Client: The target is a PemK/MazF family toxin from a type II toxin-antitoxin system of Cyanophyceae: MSEMIKFLSYGDIVLVALPSNQPQGHEQEGKKPAIIVGIPKGVTRYPLILLAPLTSKIGKWALENPLMYPKLSPRVDALPQESVVLLDQIRAVDVKRVISYLGSLTSNEYELIQNGLSKIFNINGA

My starting design is an 81-residue minibinder: NREEERRQRERERRSLLKQLEALRRRLNRVLESPDGDSPEGQREIAEIEQVMAKLLVKLIRLEAENEKQEEEEEEEEEEEQ

Folding the sequences together gives this model.
Amino acid sequence: MSEMIKFLSYGDIVLVALPSNQPQGHEQEGKKPAIIVGIPKGVTRYPLILLAPLTSKIGKWALENPLMYPKLSPRVDALPQESVVLLDQIRAVDVKRVISYLGSLTSNEYELIQNGLSKIFNINGA
Amino acid sequence: NREEERRQRERERRSLLKQLEALRRRLNRVLESPDGDSPEGQREIAEIEQVMAKLLVKLIRLEAENEKQEEEEEEEEEEEQ
Repeated sequence: MSEMIKFLSYGDIVLVALPSNQPQGHEQEGKKPAIIVGIPKGVTRYPLILLAPLTSKIGKWALENPLMYPKLSPRVDALPQESVVLLDQIRAVDVKRVISYLGSLTSNEYELIQNGLSKIFNINGA
Repeated sequence: NREEERRQRERERRSLLKQLEALRRRLNRVLESPDGDSPEGQREIAEIEQVMAKLLVKLIRLEAENEKQEEEEEEEEEEEQ
């Protein structure tokens, strides 16, 4: 198992190489900032992590659904522009797809994501 | 030789892991501290994050080098049969 997965944590902001949902061979997919929203614990079959991508292209769709699209303030070292988290696009990826670490969310910032995740996964009847 | 290189990379990897663990603990203390919102706290957070980012790049490189060497050794063992 990759030792790198031991040092990543939920709430970390990472740059990742995401695979395409489009036809194979499109090399421009792929390097996106994302939030780690899950790291499986214990002995696992593969070194996977759960990510939610970020985008700075914020439209009305995000403003009208802030629970699904939590907004993050800019952070010079990690997020140079205001961004939203795409909780409807959570993906499992191999940790080898992580290119770099960009920073970590505070507990207050991650609480926004946690609230959205609870609704998506129907935890606590939300 | 390859075995000495592997041992050297393993020692470096263990050192990186220990440094990363210490940095994570420091980061969490500042992120949870009331002073973390101050300009000094935010500067410390950024400094820790920058060092963590550099160390993770090194860890990724070392793990890739180990994987490459293991593949070469497996190929050589197969050829010797």

What does the site look like?

Consultant: Every structure and outcome here is predicted; none comes from measurement. Binder helix 1 lies across target E3 and F7 and reaches target D12 and T106. Helix 2 covers target M4, in a helix, and Y101, in a strand, and forms salt bridges with target R75 and K96.

Client: The first step is L31→F with L59→H. Binder L31 rests on target T106, and binder L59 on target M4. Should I prioritize the pair?

Consultant: No particular reason; predicted binding is about unchanged. The phenylalanine spreads over target S104 to T106 and the histidine hydrogen-bonds to the target M4 backbone, without net benefit. The start remains the working design.

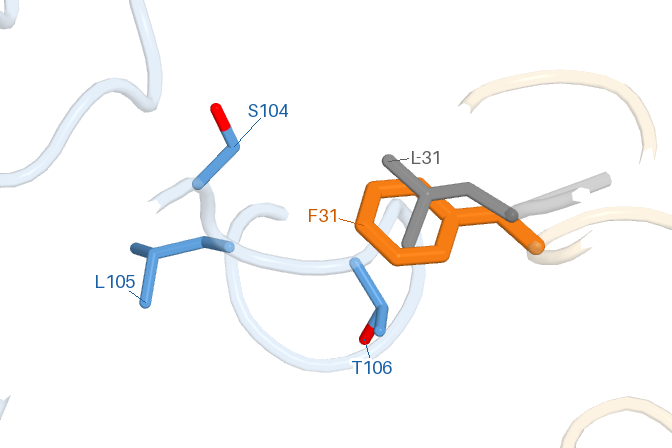
L31→F beside target S104, L105 and T106, with the old side chain gray, the new one orange and target residues blue. Only one of the repeated predictions is pictured each time, with dashes for its possible hydrogen bonds; a bond that most other predictions lack is treated as absent in the text.

Client: Binder N66, in helix 2, has no steady contact. Would N66→Q make the complex more or less stable?

Consultant: More stable, as modelled, so it enters the working design. The glutamine also finds no partner. Binder E63 now leans on target S2, so the effect may be indirect.

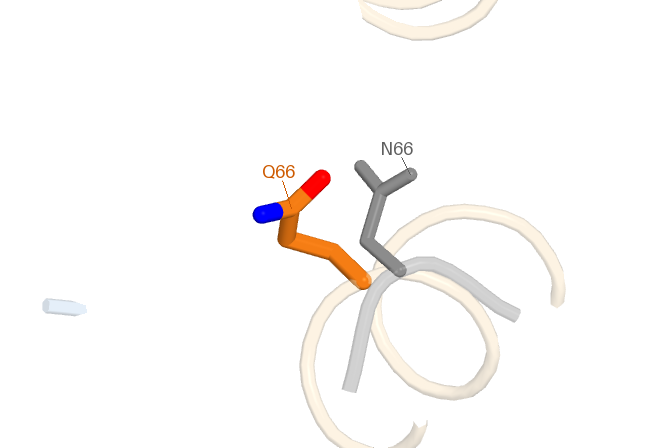
N66→Q, with no target residue near enough to draw.

Client: Binder A53 sits against target Y101. Does binding drop with A53→V?

Consultant: Yes, predicted binding drops. Valine still meets the tyrosine, but binder Q50 and M52 lose contacts with target D77 and F7, respectively. The branched side chain probably crowds a close fit.

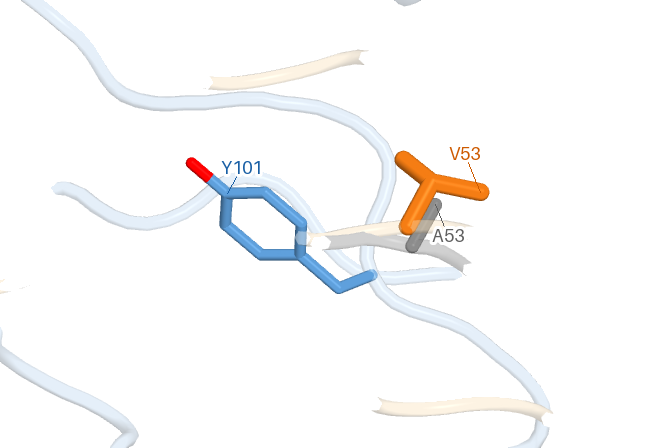
A53→V beside target Y101.

Client: Binder Q50 hydrogen-bonds to target D77. Should I prioritize Q50→W?

Consultant: No, expected binding falls. Tryptophan makes no lasting contact, the pose shifts, and binder R24 and M52 stop packing against target F7. A bulky ring seems a poor replacement for this polar link.

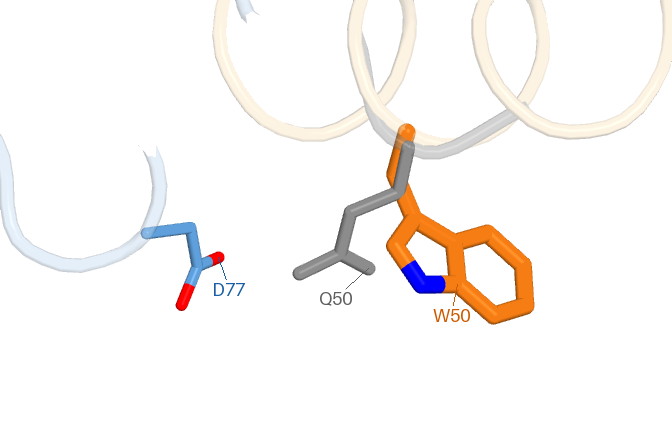
Q50→W beside target D77.

Client: Binder R13 lies against target E3, while binder Q42 has no regular partner. How would R13→M with Q42→R affect stability?

Consultant: The complex is predicted to be more stable, and both are kept. The methionine only grazes target E3 and the new arginine stays free, while binder L17 moves from target E3 to F7. Neither substitution can be credited separately.

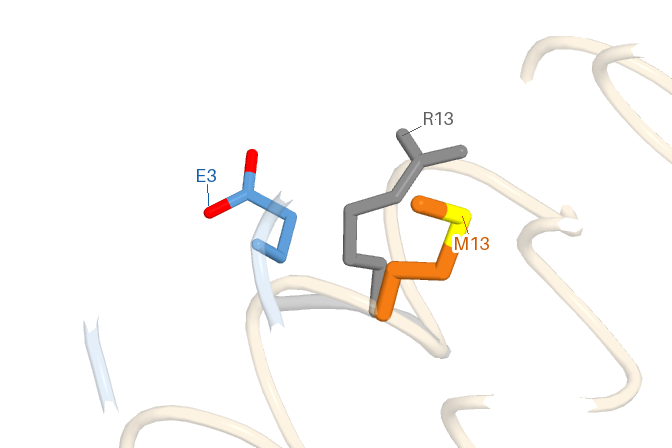
R13→M beside target E3.

Client: Binder E63 hydrogen-bonds to target S2 and the backbone of target E3 and M4. Does binding drop with E63→Q?

Consultant: Yes, it drops in the prediction. Glutamine loses those bonds and simply rests on target M1. A carboxylate likely suits the exposed backbone NH groups at the start of the target helix better than a neutral amide does.

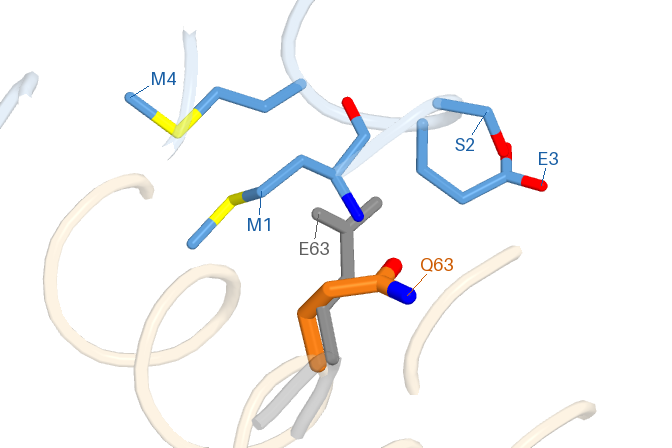
E63→Q beside target M1, S2, E3 and M4.

Client: Should I prioritize E63→K, replacing that same hydrogen-bonding glutamate?

Consultant: No, predicted binding falls sharply. Lysine touches only target M1, and binder R24, M52 and L56 lose their packing against target F7. Its charged amine cannot accept hydrogen bonds and is probably unwelcome at a helix's positive end.

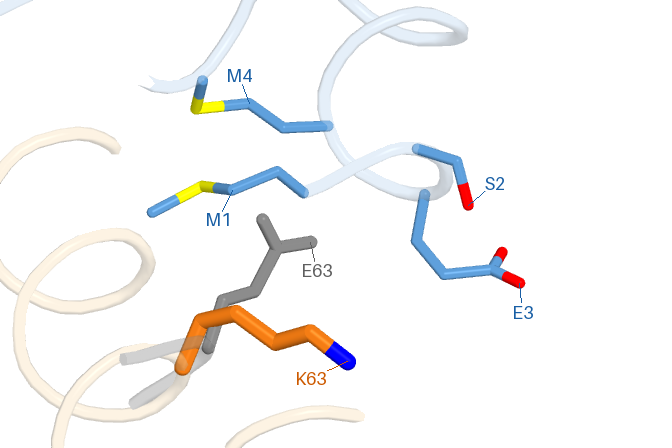
E63→K beside target M1, S2, E3 and M4.

Client: And with E63→D there, is the complex more or less stable?

Consultant: About equally stable, as computed. Aspartate keeps the bonds to target S2 and the E3 backbone, though not to target M4. Charge seems to matter more than reach. The working design retains glutamate.

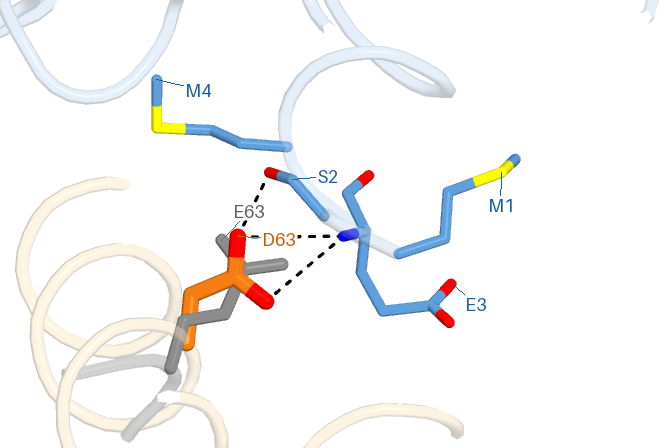
E63→D beside target M1, S2, E3 and M4.

Client: Binder L59 now contacts target E3 and M4. Judge L59→M: does binding drop?

Consultant: No, predicted binding holds steady, and leucine stays. Methionine meets target M4 and F7, while binder L17 and R24 lose packing against that phenylalanine. Gains and losses may cancel.

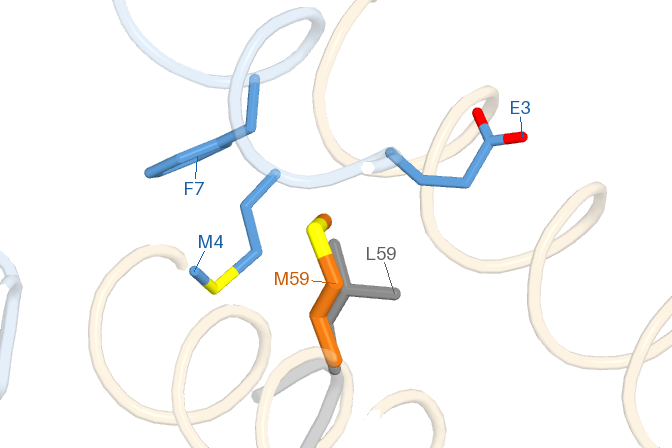
L59→M beside target E3, M4 and F7.

Client: Binder E49 forms a salt bridge with target R75, lies against target Y101 and G103, and hydrogen-bonds to the target S104 backbone. Is E49→L worth prioritizing?

Consultant: No, expected binding falls steeply, and the binder can no longer be placed reliably. Leucine can make neither polar interaction, which suggests the glutamate anchors helix 2.

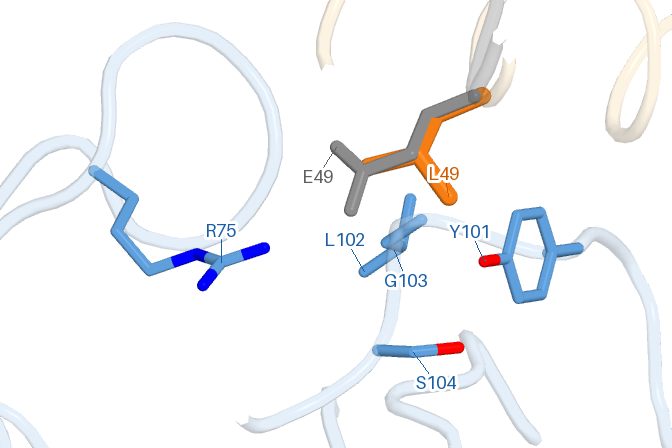
E49→L laid onto the earlier design's pose, beside target R75, Y101, L102, G103 and S104.

Client: Binder L27 brushes target Y101 and S104, and binder E67 pairs with target K96. Would L27→I with E67→L change stability?

Consultant: The modelled complex is about equally stable, so neither is adopted. Isoleucine skims target Y101 and the salt bridge disappears. Binder L31 gains contacts with target T106 and S107, perhaps compensating.

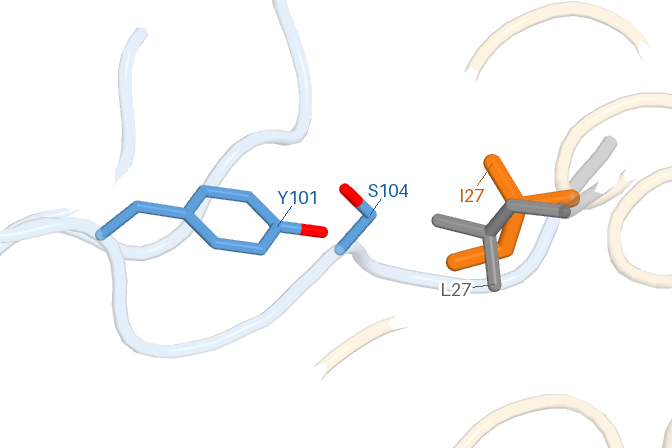
L27→I beside target Y101 and S104.

Client: Binder R24 lies on target F7, hydrogen-bonds to its backbone and to target S104, and pairs with target D12. Binder E32 just reaches target S107. Does binding drop with R24→N plus E32→N?

Consultant: Yes, predicted binding drops. Neither asparagine holds a contact, and the binder takes a different pose. Losing the arginine's network is a plausible cause, though this step does not separate the two.

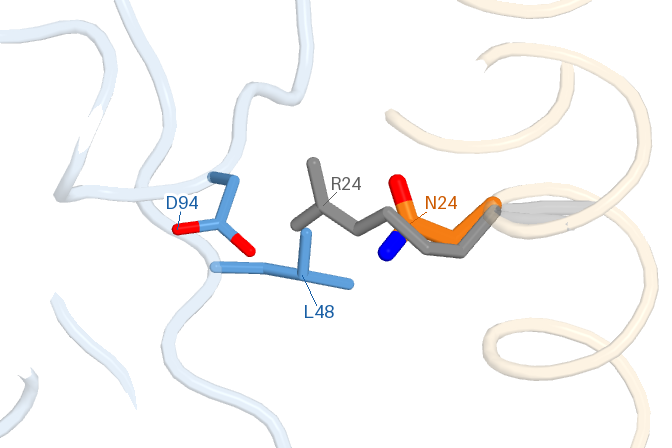
R24→N, with the old binder laid onto the new pose, beside target L48 and D94.

Client: Should I prioritize E32→D, at that marginal contact with target S107?

Consultant: Yes, computed binding rises, and it joins the working design. Aspartate hydrogen-bonds to both the side chain and backbone of target S107, and binder L31 regains target T106. The shorter acid probably positions its carboxylate better.

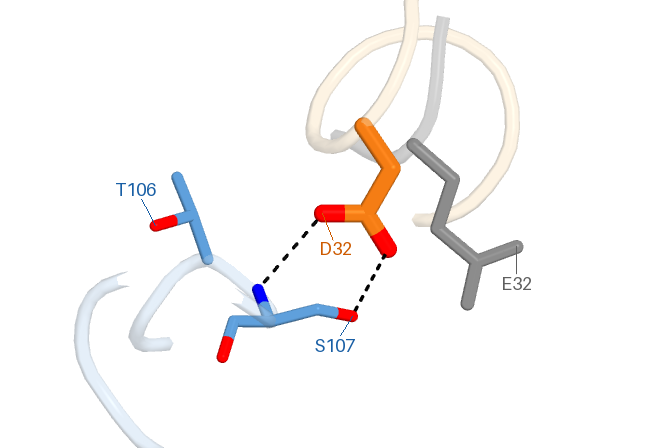
E32→D beside target T106 and S107.

Client: Binder R24 still engages target F7 and D12. Is the complex more or less stable with R24→K?

Consultant: Less stable, in the prediction. Lysine keeps those interactions and adds a hydrogen bond to target S9, while binder E67 loses packing against target K96. The contacts don't readily explain the decline; arginine's broad, flat head may bridge the site better.

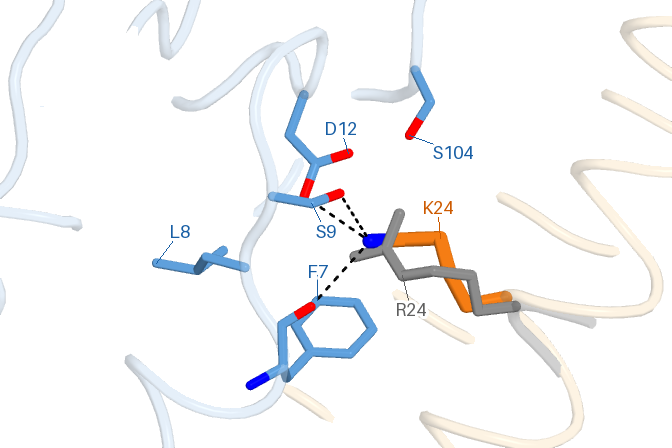
R24→K beside target F7, L8, S9, D12 and S104.

Client: Binder N28 has no steady partner, and binder L56 touches target M4, F7 and Y101. Judge N28→Q with L56→F: does binding drop?

Consultant: No, predicted binding climbs, and both carry forward. Phenylalanine keeps those contacts and adds target L8, V98 and S100, while the glutamine lightly brushes target L105 to S107. Fuller filling of a largely hydrophobic patch is a likely reason, but neither substitution is tried alone.

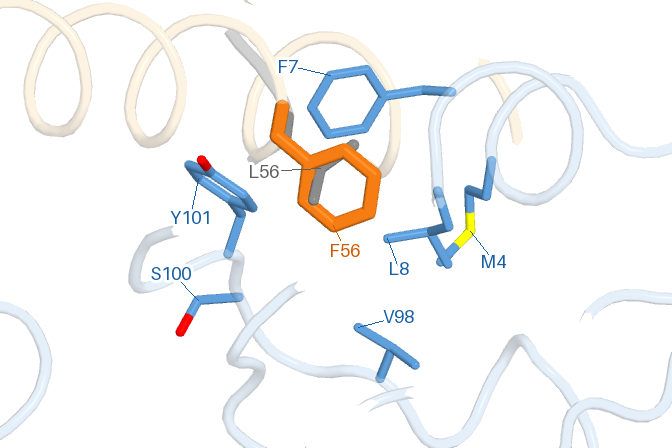
L56→F beside target M4, F7, L8, V98, S100 and Y101.

Client: Binder E21 currently holds no contact, while binder E63 grips target S2 to M4. Should I prioritize E21→H with E63→D?

Consultant: No particular reason; expected binding is much the same. Histidine hydrogen-bonds to the target K6 backbone, while aspartate again misses target M4, possibly an even trade. Neither is kept.

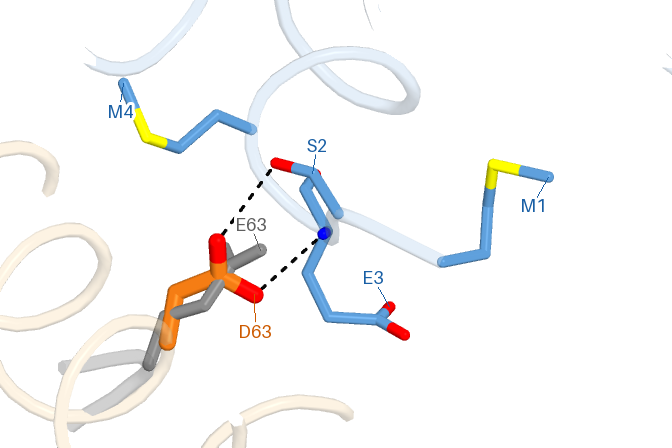
E63→D beside target M1, S2, E3 and M4.

Client: Would E21→H alone, replacing that unengaged glutamate, make the complex more or less stable?

Consultant: About equally stable, as modelled. Here histidine merely grazes target K6 and F7, so its backbone bond appears unreliable.

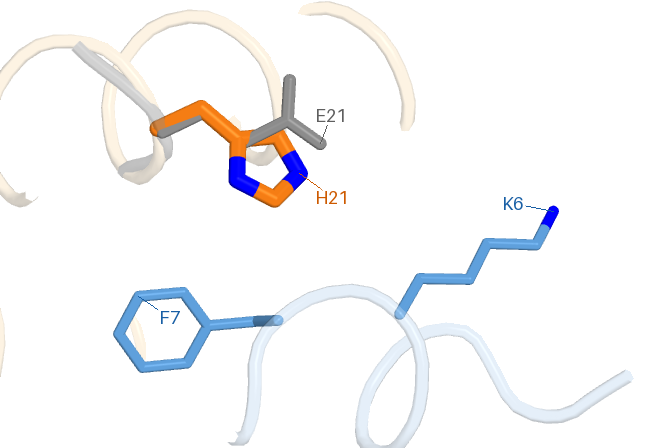
E21→H beside target K6 and F7.

Client: Binder K68, in helix 2, also lacks a partner. Does binding drop with E21→H plus K68→A?

Consultant: No, it is predicted to hold steady, and the working design stands. Histidine again skims target K6 and F7, and alanine engages nothing. Both positions seem peripheral.

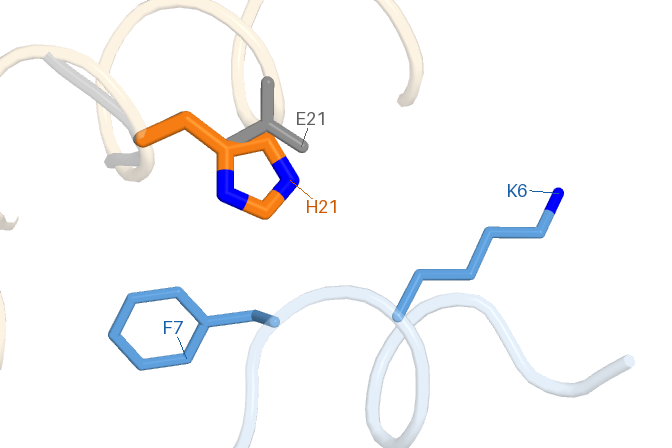
E21→H from this pair, beside target K6 and F7.

Client: Binder L59 now rests only on target E3. Should I prioritize L59→Y?

Consultant: No, predicted binding falls a long way. Tyrosine makes only glancing contact with target E3 and M4, and binder D32 and E63 lose their bonds to the backbone of target S107 and M4, respectively. With binder F56 a turn away, another large ring may disturb how the helices sit.

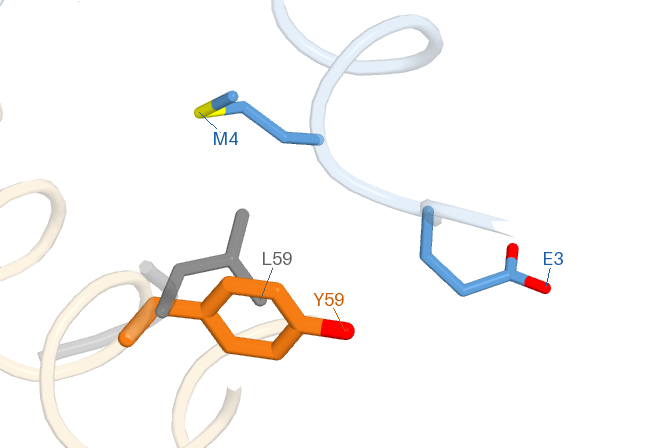
L59→Y beside target E3 and M4.

Client: Which design comes out best overall?

Consultant: The working design carrying R13→M, N28→Q, E32→D, Q42→R, L56→F and N66→Q. It is predicted to bind far better than the start, with a confidently modelled interface: NREEERRQREREMRSLLKQLEALRRRLQRVLDSPDGDSPEGRREIAEIEQVMAKLFVKLIRLEAEQEKQEEEEEEEEEEEQ

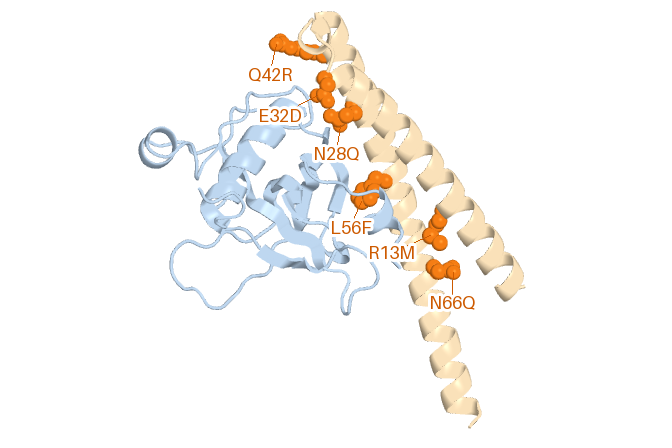
The whole final complex, with the target pale blue, the binder pale orange and side chains that differ from the start as orange spheres.

Client: So what does this target want from a binder?

Consultant: The predictions favor a hydrophobic center over target M4, F7 and Y101. In the best design, aromatic binder F56 fills it, surrounded by binder L17, L20, M52 and I60. Binder position 53 does better with small alanine than with valine, and position 59 accepts leucine or methionine.

Around that center, they favor specific polar partners. Binder E49 pairs with target R75, and binder R24 bridges target D12 and the F7 backbone. Binder Q50 hydrogen-bonds to target D77, and the short binder D32 to target S107. Either acid at binder position 63 caps the start of the target helix. Binder positions 21, 27, 67 and 68 appear more forgiving.

The predictions argue against leucine at binder position 49, glutamine or especially lysine at 63, and replacing the arginine at 24, even with lysine. They also disfavor tryptophan at 50 and tyrosine at 59: added bulk seems to help only where the target offers room and a matching surface.